A tryptophan in a loop, with an arginine right beside it, is the landmark of this site on SsuB, the ATP-binding protein of an aliphatic sulfonate importer from Alphaproteobacteria. All the structures and binding effects described here come from computation, with no measurement behind them.

Target: MRMERSLPTRDLTARIDRKEHIGADGDRLVVLDGLELRLAPGTFTCLIGPSGCGKTTTLRILMGLDDEFDGELDPALREARIATVFQEPRLLPWRTVAQNVLLALPRPDLPRVEAALASVGLEGMADRYPAQLSLGQARRVALARAFATEPEVLFLDEPFVSLDEASAGRLRDLLIALWQRRPMKVLMVTHNLREAVRLADRIVFLTERPARVAGVAEVELPRDGRDPEAVSRFAAELARRFPGLAVA

Starting minibinder: MNAEELRKFIKEKMPEDMLELAKKYGFDIDKLEYEILADKEWYLYNDNGYIQVSEFPEDKTYDIVLAPVRGLTRYAKVDEDGNVLLKMIL

Predicted structure:
Amino acid sequence: MRMERSLPTRDLTARIDRKEHIGADGDRLVVLDGLELRLAPGTFTCLIGPSGCGKTTTLRILMGLDDEFDGELDPALREARIATVFQEPRLLPWRTVAQNVLLALPRPDLPRVEAALASVGLEGMADRYPAQLSLGQARRVALARAFATEPEVLFLDEPFVSLDEASAGRLRDLLIALWQRRPMKVLMVTHNLREAVRLADRIVFLTERPARVAGVAEVELPRDGRDPEAVSRFAAELARRFPGLAVA
Amino acid sequence: MNAEELRKFIKEKMPEDMLELAKKYGFDIDKLEYEILADKEWYLYNDNGYIQVSEFPEDKTYDIVLAPVRGLTRYAKVDEDGNVLLKMIL
Repeated sequence: MRMERSLPTRDLTARIDRKEHIGADGDRLVVLDGLELRLAPGTFTCLIGPSGCGKTTTLRILMGLDDEFDGELDPALREARIATVFQEPRLLPWRTVAQNVLLALPRPDLPRVEAALASVGLEGMADRYPAQLSLGQARRVALARAFATEPEVLFLDEPFVSLDEASAGRLRDLLIALWQRRPMKVLMVTHNLREAVRLADRIVFLTERPARVAGVAEVELPRDGRDPEAVSRFAAELARRFPGLAVA
Repeated sequence: MNAEELRKFIKEKMPEDMLELAKKYGFDIDKLEYEILADKEWYLYNDNGYIQVSEFPEDKTYDIVLAPVRGLTRYAKVDEDGNVLLKMIL
């Protein structure tokens, strides 16, 4: 398969020595305490941990949305083409589907928008507005917008929550299909261990707050061998290795 | 708006944090190329991406988009006085 743009060939590293949350009243709470991450070329990484442990905070730091922490991010991360898919699709309701995808492109490119929408199964929906979409369709628009930029790093923040299982399953299959055409670095935050086993090459487990890396697991299943039974068996094994850190 | 008016509008009405990010991403407002995209829709751009302004006269508001090639797209809706009505990262 021919790649439209080259992808970086080296790891991106991030070291977060300390991150505090400062409330409106000035109270300090340590959220992250000694967290180190590595994003390898062509690798899909999931970050899992207890509710409220700092997964979203970690993403925000890596995305460059929060620079108030002690540590060091690889400078290449600031130079990378980055795309994100947030838990909510973040579509502008007064703009059409096509117009929402166009917003992410550095130049207007209607053929690229049409290709992106087709790639997520929304061919023919360019002129619809977000209010006319199901939640699953709105999330597909957000994926199309992110992938249309041909990112070097993709961040996903719980992209499947609140979908019924059939819709979530289809969206997961779509995400992997899109990624396999051009395997950029991915970091996805999720609480769902089976989802991580289905999608990831590597799973990073965080402790409770203040969060640090409790462990790292490689998903040693070939991607064409991740039927539900295989996923469940591997997830059960990981749950035994990292008790209390994820829900299967 | 013509090029000079658009540059002045952006300097005056774009949220300060977005304007600071534009500088970080290599946008010198006075040197960006200008283009009219459509009626009431204007575009300043270079190789690092674009800033787009759209006017909504019925609502008396403007959309301002900062879409860098190397960074997340920022969106703001502002009124005629520069008050920020909505901000979003896309």

The tryptophan is the target's W94, and the binder's F56, D63, Y75 and K77 gather around it. The site also takes in a greasy patch around M63 and I82, and a helix ending at L102, L103 and A104 that leads into a loop at P106. Every mutation is in the binder, and each mutant is compared with the incumbent, the best design so far.

## Position 67

Q: What does A67V do in strand 4?

A: It is predicted to be harmless, with no gain, so the starting design stays. Like alanine, valine only grazes the target's L103 to P106 stretch. The binder's T73 gains a hydrogen bond while its Y50 and Q52 each lose one.

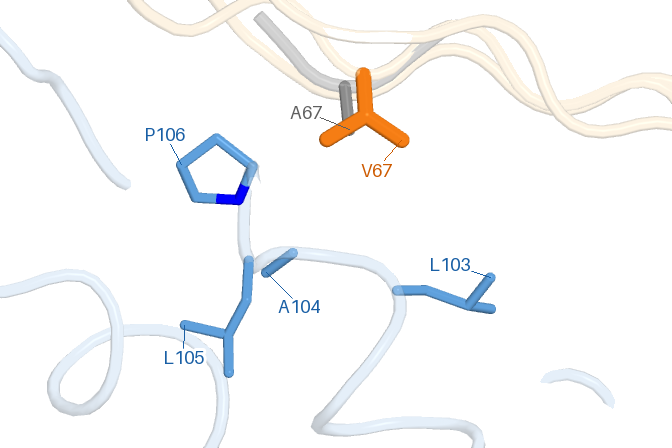
A67V beside target L103 to P106, with the old side chain gray, the new one orange and target residues blue. In every panel, a dashed line is a polar contact in that particular model; the discussion ignores those that don't recur across predictions.

## Positions 37 and 90

Q: How does L37I fare together with L90F?

A: The pair is predicted to boost binding and becomes the incumbent. In strand 1, isoleucine gives up leucine's contact with target P108. At the binder's C-terminus, phenylalanine keeps the packing against target L103 and R145. Its broad ring may cover them better, but neither mutation is tested alone.

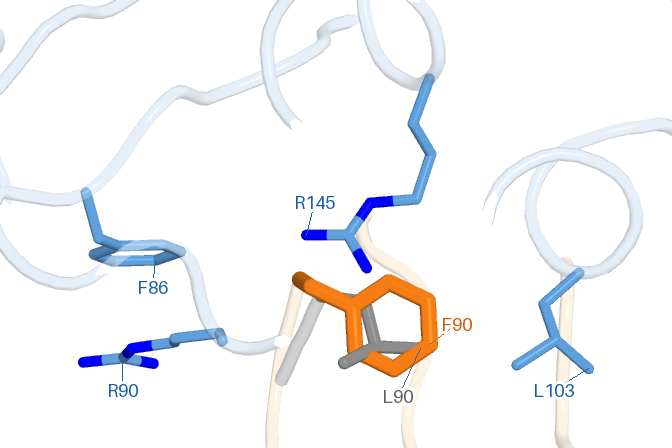
L90F with target F86, R90, L103 and R145.

## Positions 72 and 90

Q: What about L72F with F90I?

A: This mutant comes out behind in the prediction and is dropped. Loop residue 72 keeps target I82 but trades L65 and A83 for M63 and F155. Isoleucine at 90 holds target R145 and loses L103. Either change in shape could spoil the fit.

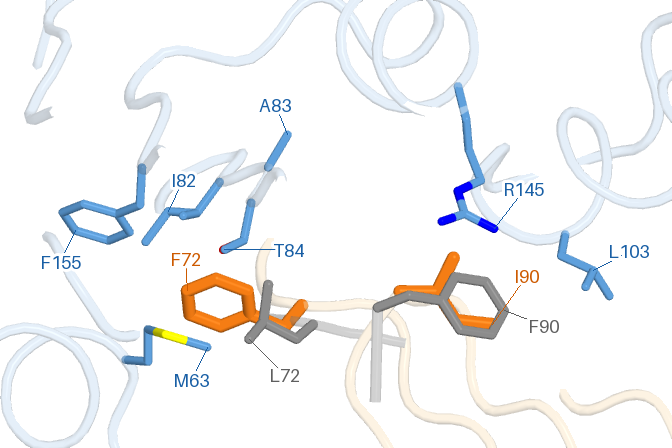
L72F and F90I among target M63, I82, A83, L103, R145 and F155.

## Positions 73 and 89

Q: What comes of pairing T73S with I89L?

A: A large predicted loss, so neither is kept. Serine drops threonine's faint contact with target L103 and A104, while leucine keeps isoleucine's packing on target L65 and backbone hydrogen bond to R90. The contacts hardly explain this. Both mutations remove a beta-branched side chain, a type that favors strands, so the binder's sheet may suffer.

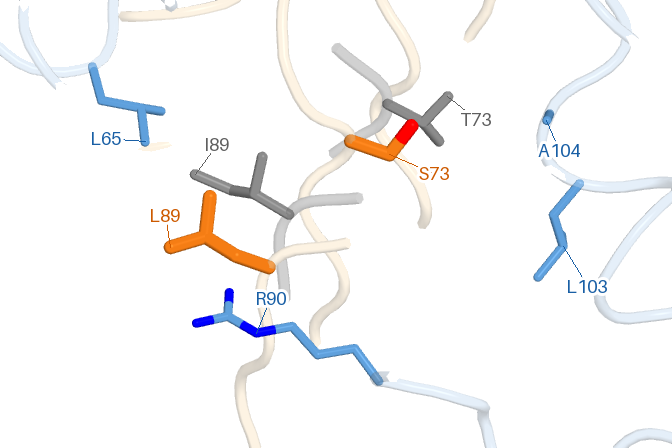
T73S and I89L near target L65, R90, L103 and A104.

## Position 50

Q: How does Y50K play out in strand 3?

A: It is expected to be a much stronger binder and takes over as incumbent. Tyrosine packs on target P106 and hydrogen bonds to the backbone of L103, whereas lysine bonds to the backbone of L102 and L105. A helix's C-terminal end exposes partly negative carbonyl oxygens, so lysine's positive tip probably caps it. The binder's P68 now packs on P106.

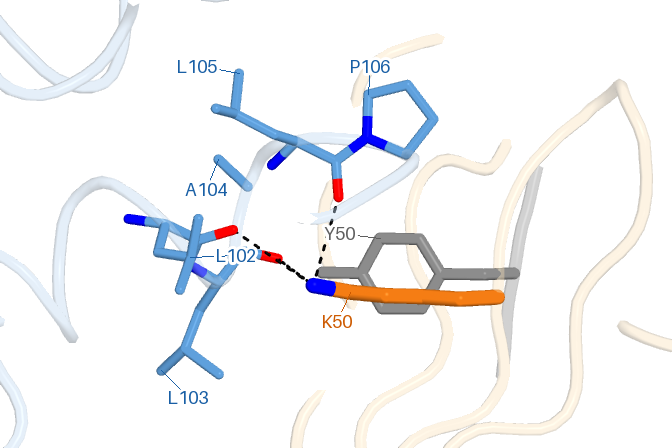
Y50K alongside target L102 to P106.

## Position 67 again

Q: What does A67V do with K50 present?

A: The prediction is again level, and alanine stays. Valine now packs on target A104 and P106, but the binder's K50 loses its bond to L102 and its P68 loses P106. The extra bulk seems only to redistribute contacts.

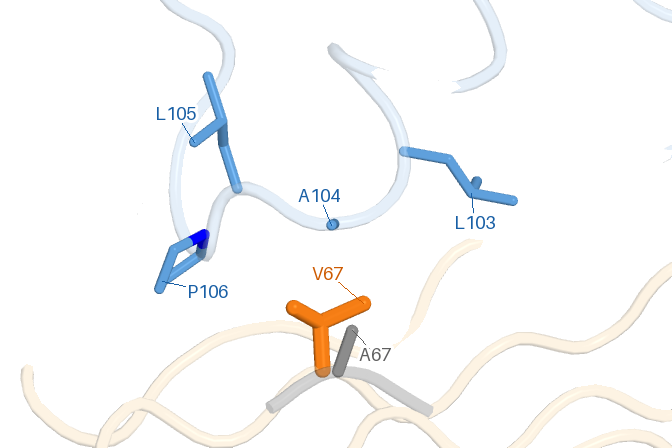
A67V next to target L103, A104, L105 and P106.

## Position 71

Q: What happens with G71V?

A: It is predicted to diminish binding sharply and is discarded. This loop glycine only brushes target I82 and A83, and with valine the model cannot place the binder reliably. The loop may need glycine's small size or its unusual backbone freedom.

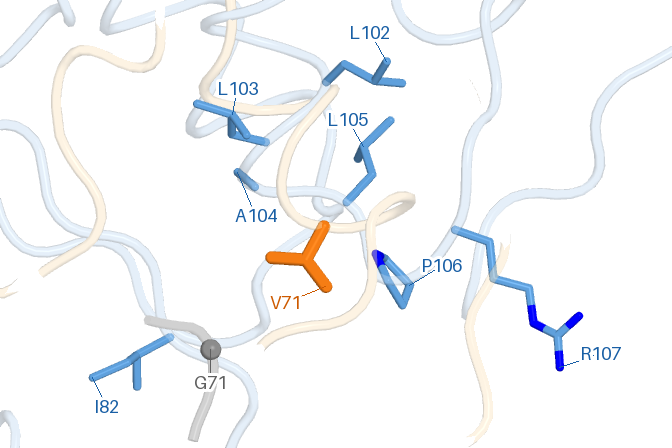
G71V laid onto the incumbent's pose, with target I82 and L102 to R107.

## Positions 52 and 90

Q: Where do Q52M and F90L leave the design?

A: Neither ahead nor behind in the prediction, so the incumbent holds. In strand 3, methionine packs on target L103, which glutamine only skims. Leucine at 90 exchanges the ring's contacts with target R90, L103 and R145 for L92. The effects might cancel, or both might be small.

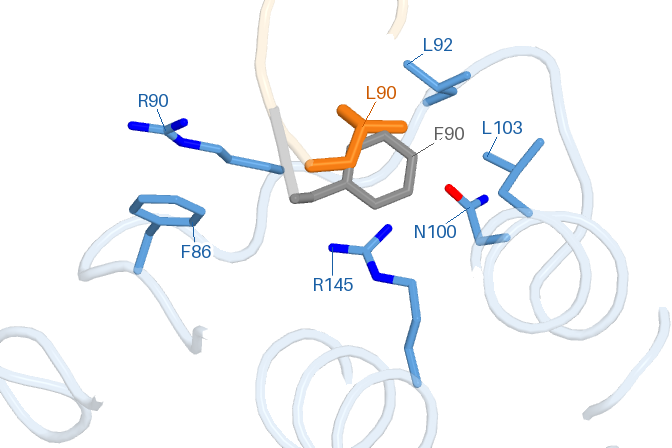
F90L amid target F86, R90, L92, L103 and R145.

## Position 45

Q: What is the effect of Y45F in strand 2?

A: No change in binding is predicted, and tyrosine remains. Both rings pack on target R107, which suggests that the hydroxyl adds little.

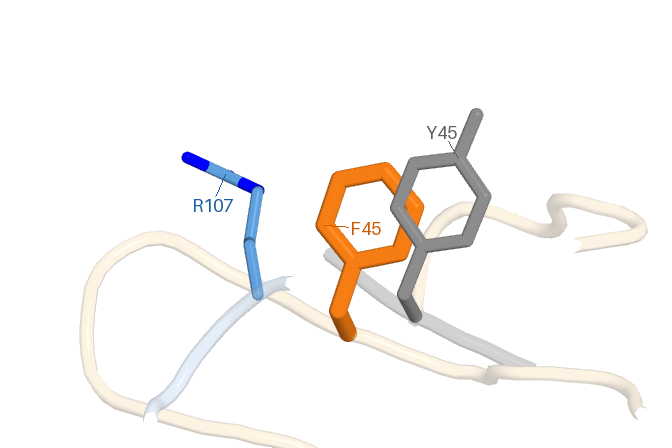
Y45F against target R107.

## Positions 41 and 49

Q: How do E41A and G49I do together?

A: They are predicted to be very harmful and are left behind. Alanine removes strand 2's salt bridge to target R95. Isoleucine loses glycine's slight contact with target P106 and adds bulk next to the binder's K50. The lost charge pair, the replaced glycine or both could be responsible.

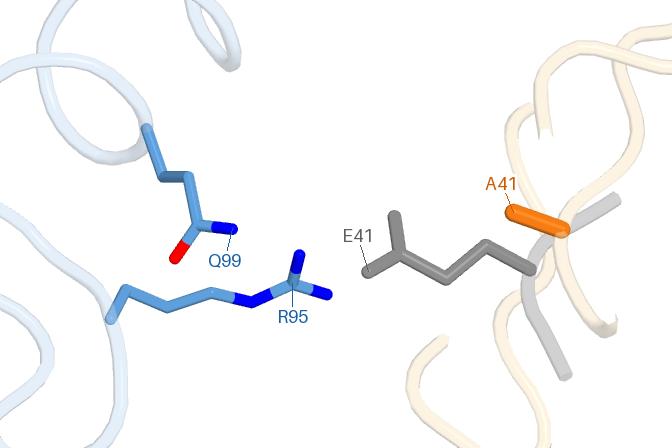
E41A facing target R95 and Q99.

## Position 54

Q: What does S54F bring to strand 3?

A: It is predicted to be harmless but no help, so serine stays. A hydrogen bond to target R95 gives way to ring packing on R95 and L103. Arginine offers both hydrogen bond donors and a flat face, which may make this an even trade.

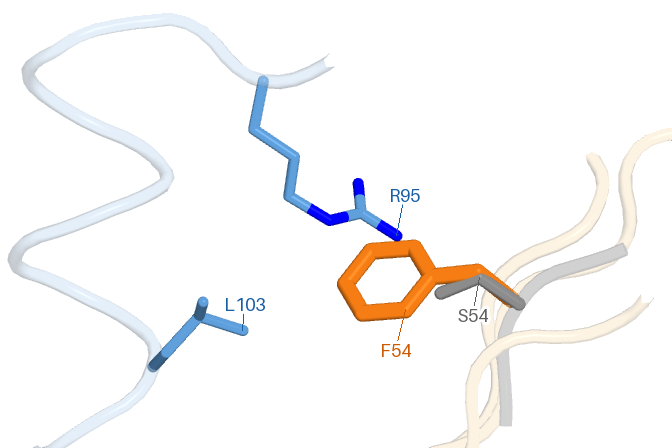
S54F with target R95 and L103.

## Positions 65 and 89

Q: And V65M combined with I89Y?

A: This is expected to be a weaker binder and is set aside. Methionine packs on target L103 as valine does. Tyrosine keeps the backbone bond to target R90, adds a hydrogen bond to R60 and packs on L65 and F86. Yet the binder's K50 loses its bond to L102, and two beta-branched strand residues are gone, which might outweigh the new contacts.

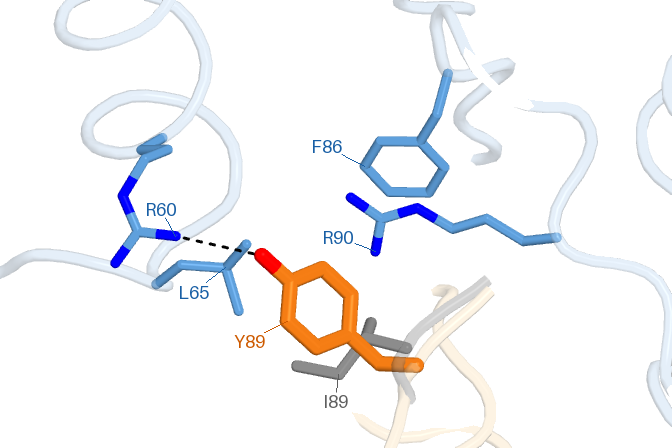
I89Y among target R60, L65, F86 and R90.

## Position 68

Q: What follows from P68V at the end of strand 4?

A: The mutant falls far behind in the prediction and goes no further. Proline packs on target P106, and with valine no trustworthy complex emerges. Since valine is also nonpolar, the missing ingredient may be proline's rigid backbone, shaping the loop that follows.

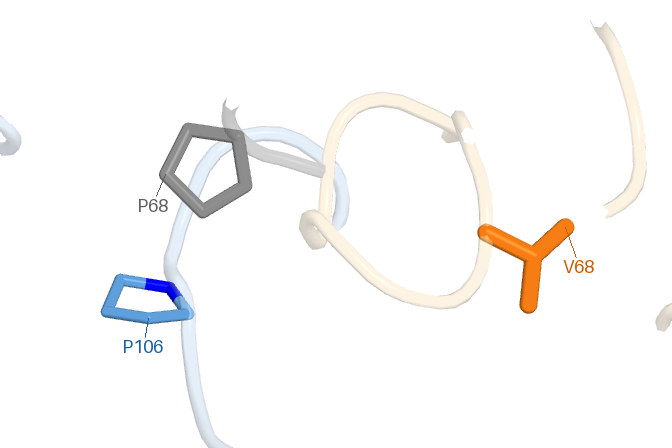
P68V laid onto the incumbent's pose, near target P106.

## Position 50 again

Q: What does K50E do?

A: It is predicted to diminish binding greatly, so lysine is retained. Both hydrogen bonds to the backbone of target L102 and L105 vanish, and glutamate merely brushes L105, P106 and P108. This fits the capping idea: lysine offers a donor and a positive charge, tyrosine only a donor, and charged glutamate neither.

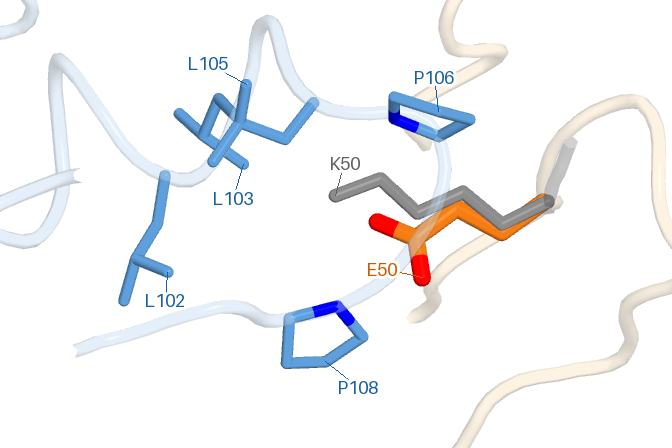
K50E beside target L102, L103, L105, P106 and P108.

## Position 70

Q: How does the loop take R70K?

A: There is no predicted gain or loss, and arginine stays. Arginine packs on target R78 and hydrogen bonds to its backbone, while lysine packs on E79. Either long, positive side chain seems able to serve.

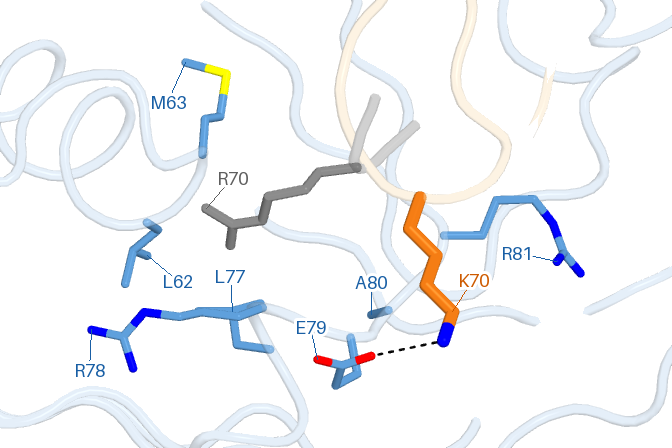
R70K near target R78, E79, A80 and R81.

## Positions 37 and 59

Q: What do I37L and D59T do together?

A: They come out ahead in the prediction and are both adopted. Isoleucine has no lasting target contact, but the restored leucine packs on target L102 and P108, and the binder's K50 gains packing on P106 and P108. Loop position 59 makes no lasting contact with either side chain. Leucine is the more visible explanation, though an indirect effect of D59T cannot be excluded.

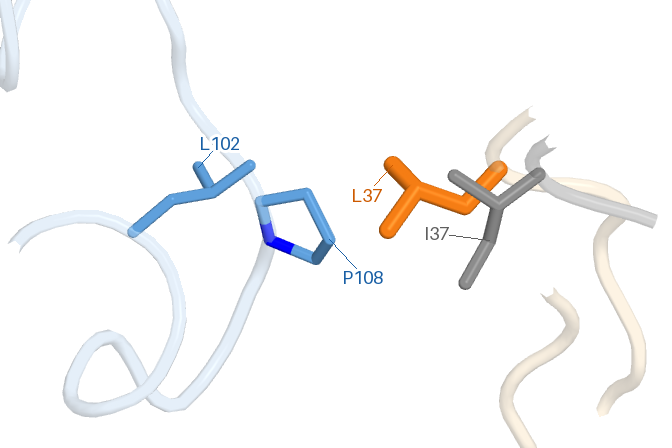
I37L with target L102 and P108.

## The overall best

The best design carries Y50K, D59T and L90F, with position 37 back at leucine. It is expected to be a much stronger binder than the start, and its interface is modelled with confidence.

Final sequence: MNAEELRKFIKEKMPEDMLELAKKYGFDIDKLEYEILADKEWYLYNDNGKIQVSEFPETKTYDIVLAPVRGLTRYAKVDEDGNVLLKMIF

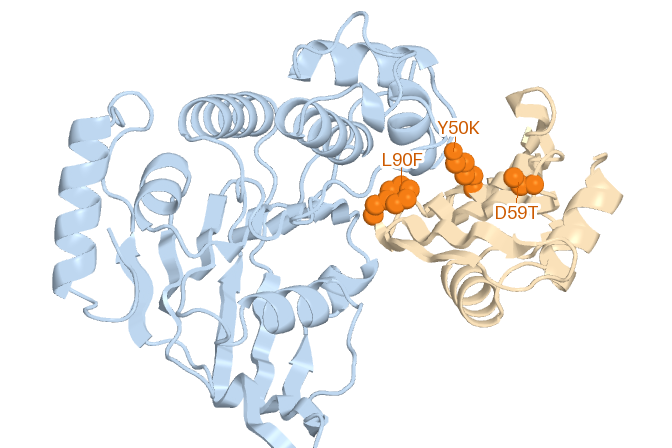
The final complex, with the target pale blue, the binder pale orange and side chains that differ from the start as orange spheres.

## What this target wants

Most clearly, the predictions favor lysine at binder position 50, hydrogen bonding to the backbone where the target's helix ends. They disfavor glutamate there. They also favor keeping P68 and G71, which flank the start of a loop that sets binder L72 into the target's greasy patch.

In the modelled interface, the binder's F56, D63, Y75 and K77 surround target W94, and its acidic E41 and D63 pair with target R95. Of these, only E41 is mutated, and only in a pair, so their importance is inferred mainly from structure. Nonpolar side chains supply much of the rest: binder L37 on target L102 and P108, and binder F90 on target L103 and R145, each adopted with a second mutation.

The predictions advise caution over replacing the binder's beta-branched V65, T73 and I89, and over altering E41, G49 or L72, though all that evidence comes from pairs. Binder positions 45, 54, 67 and 70 tolerate the substitutions tried, and extra packing at 54 or 67 brings no predicted gain.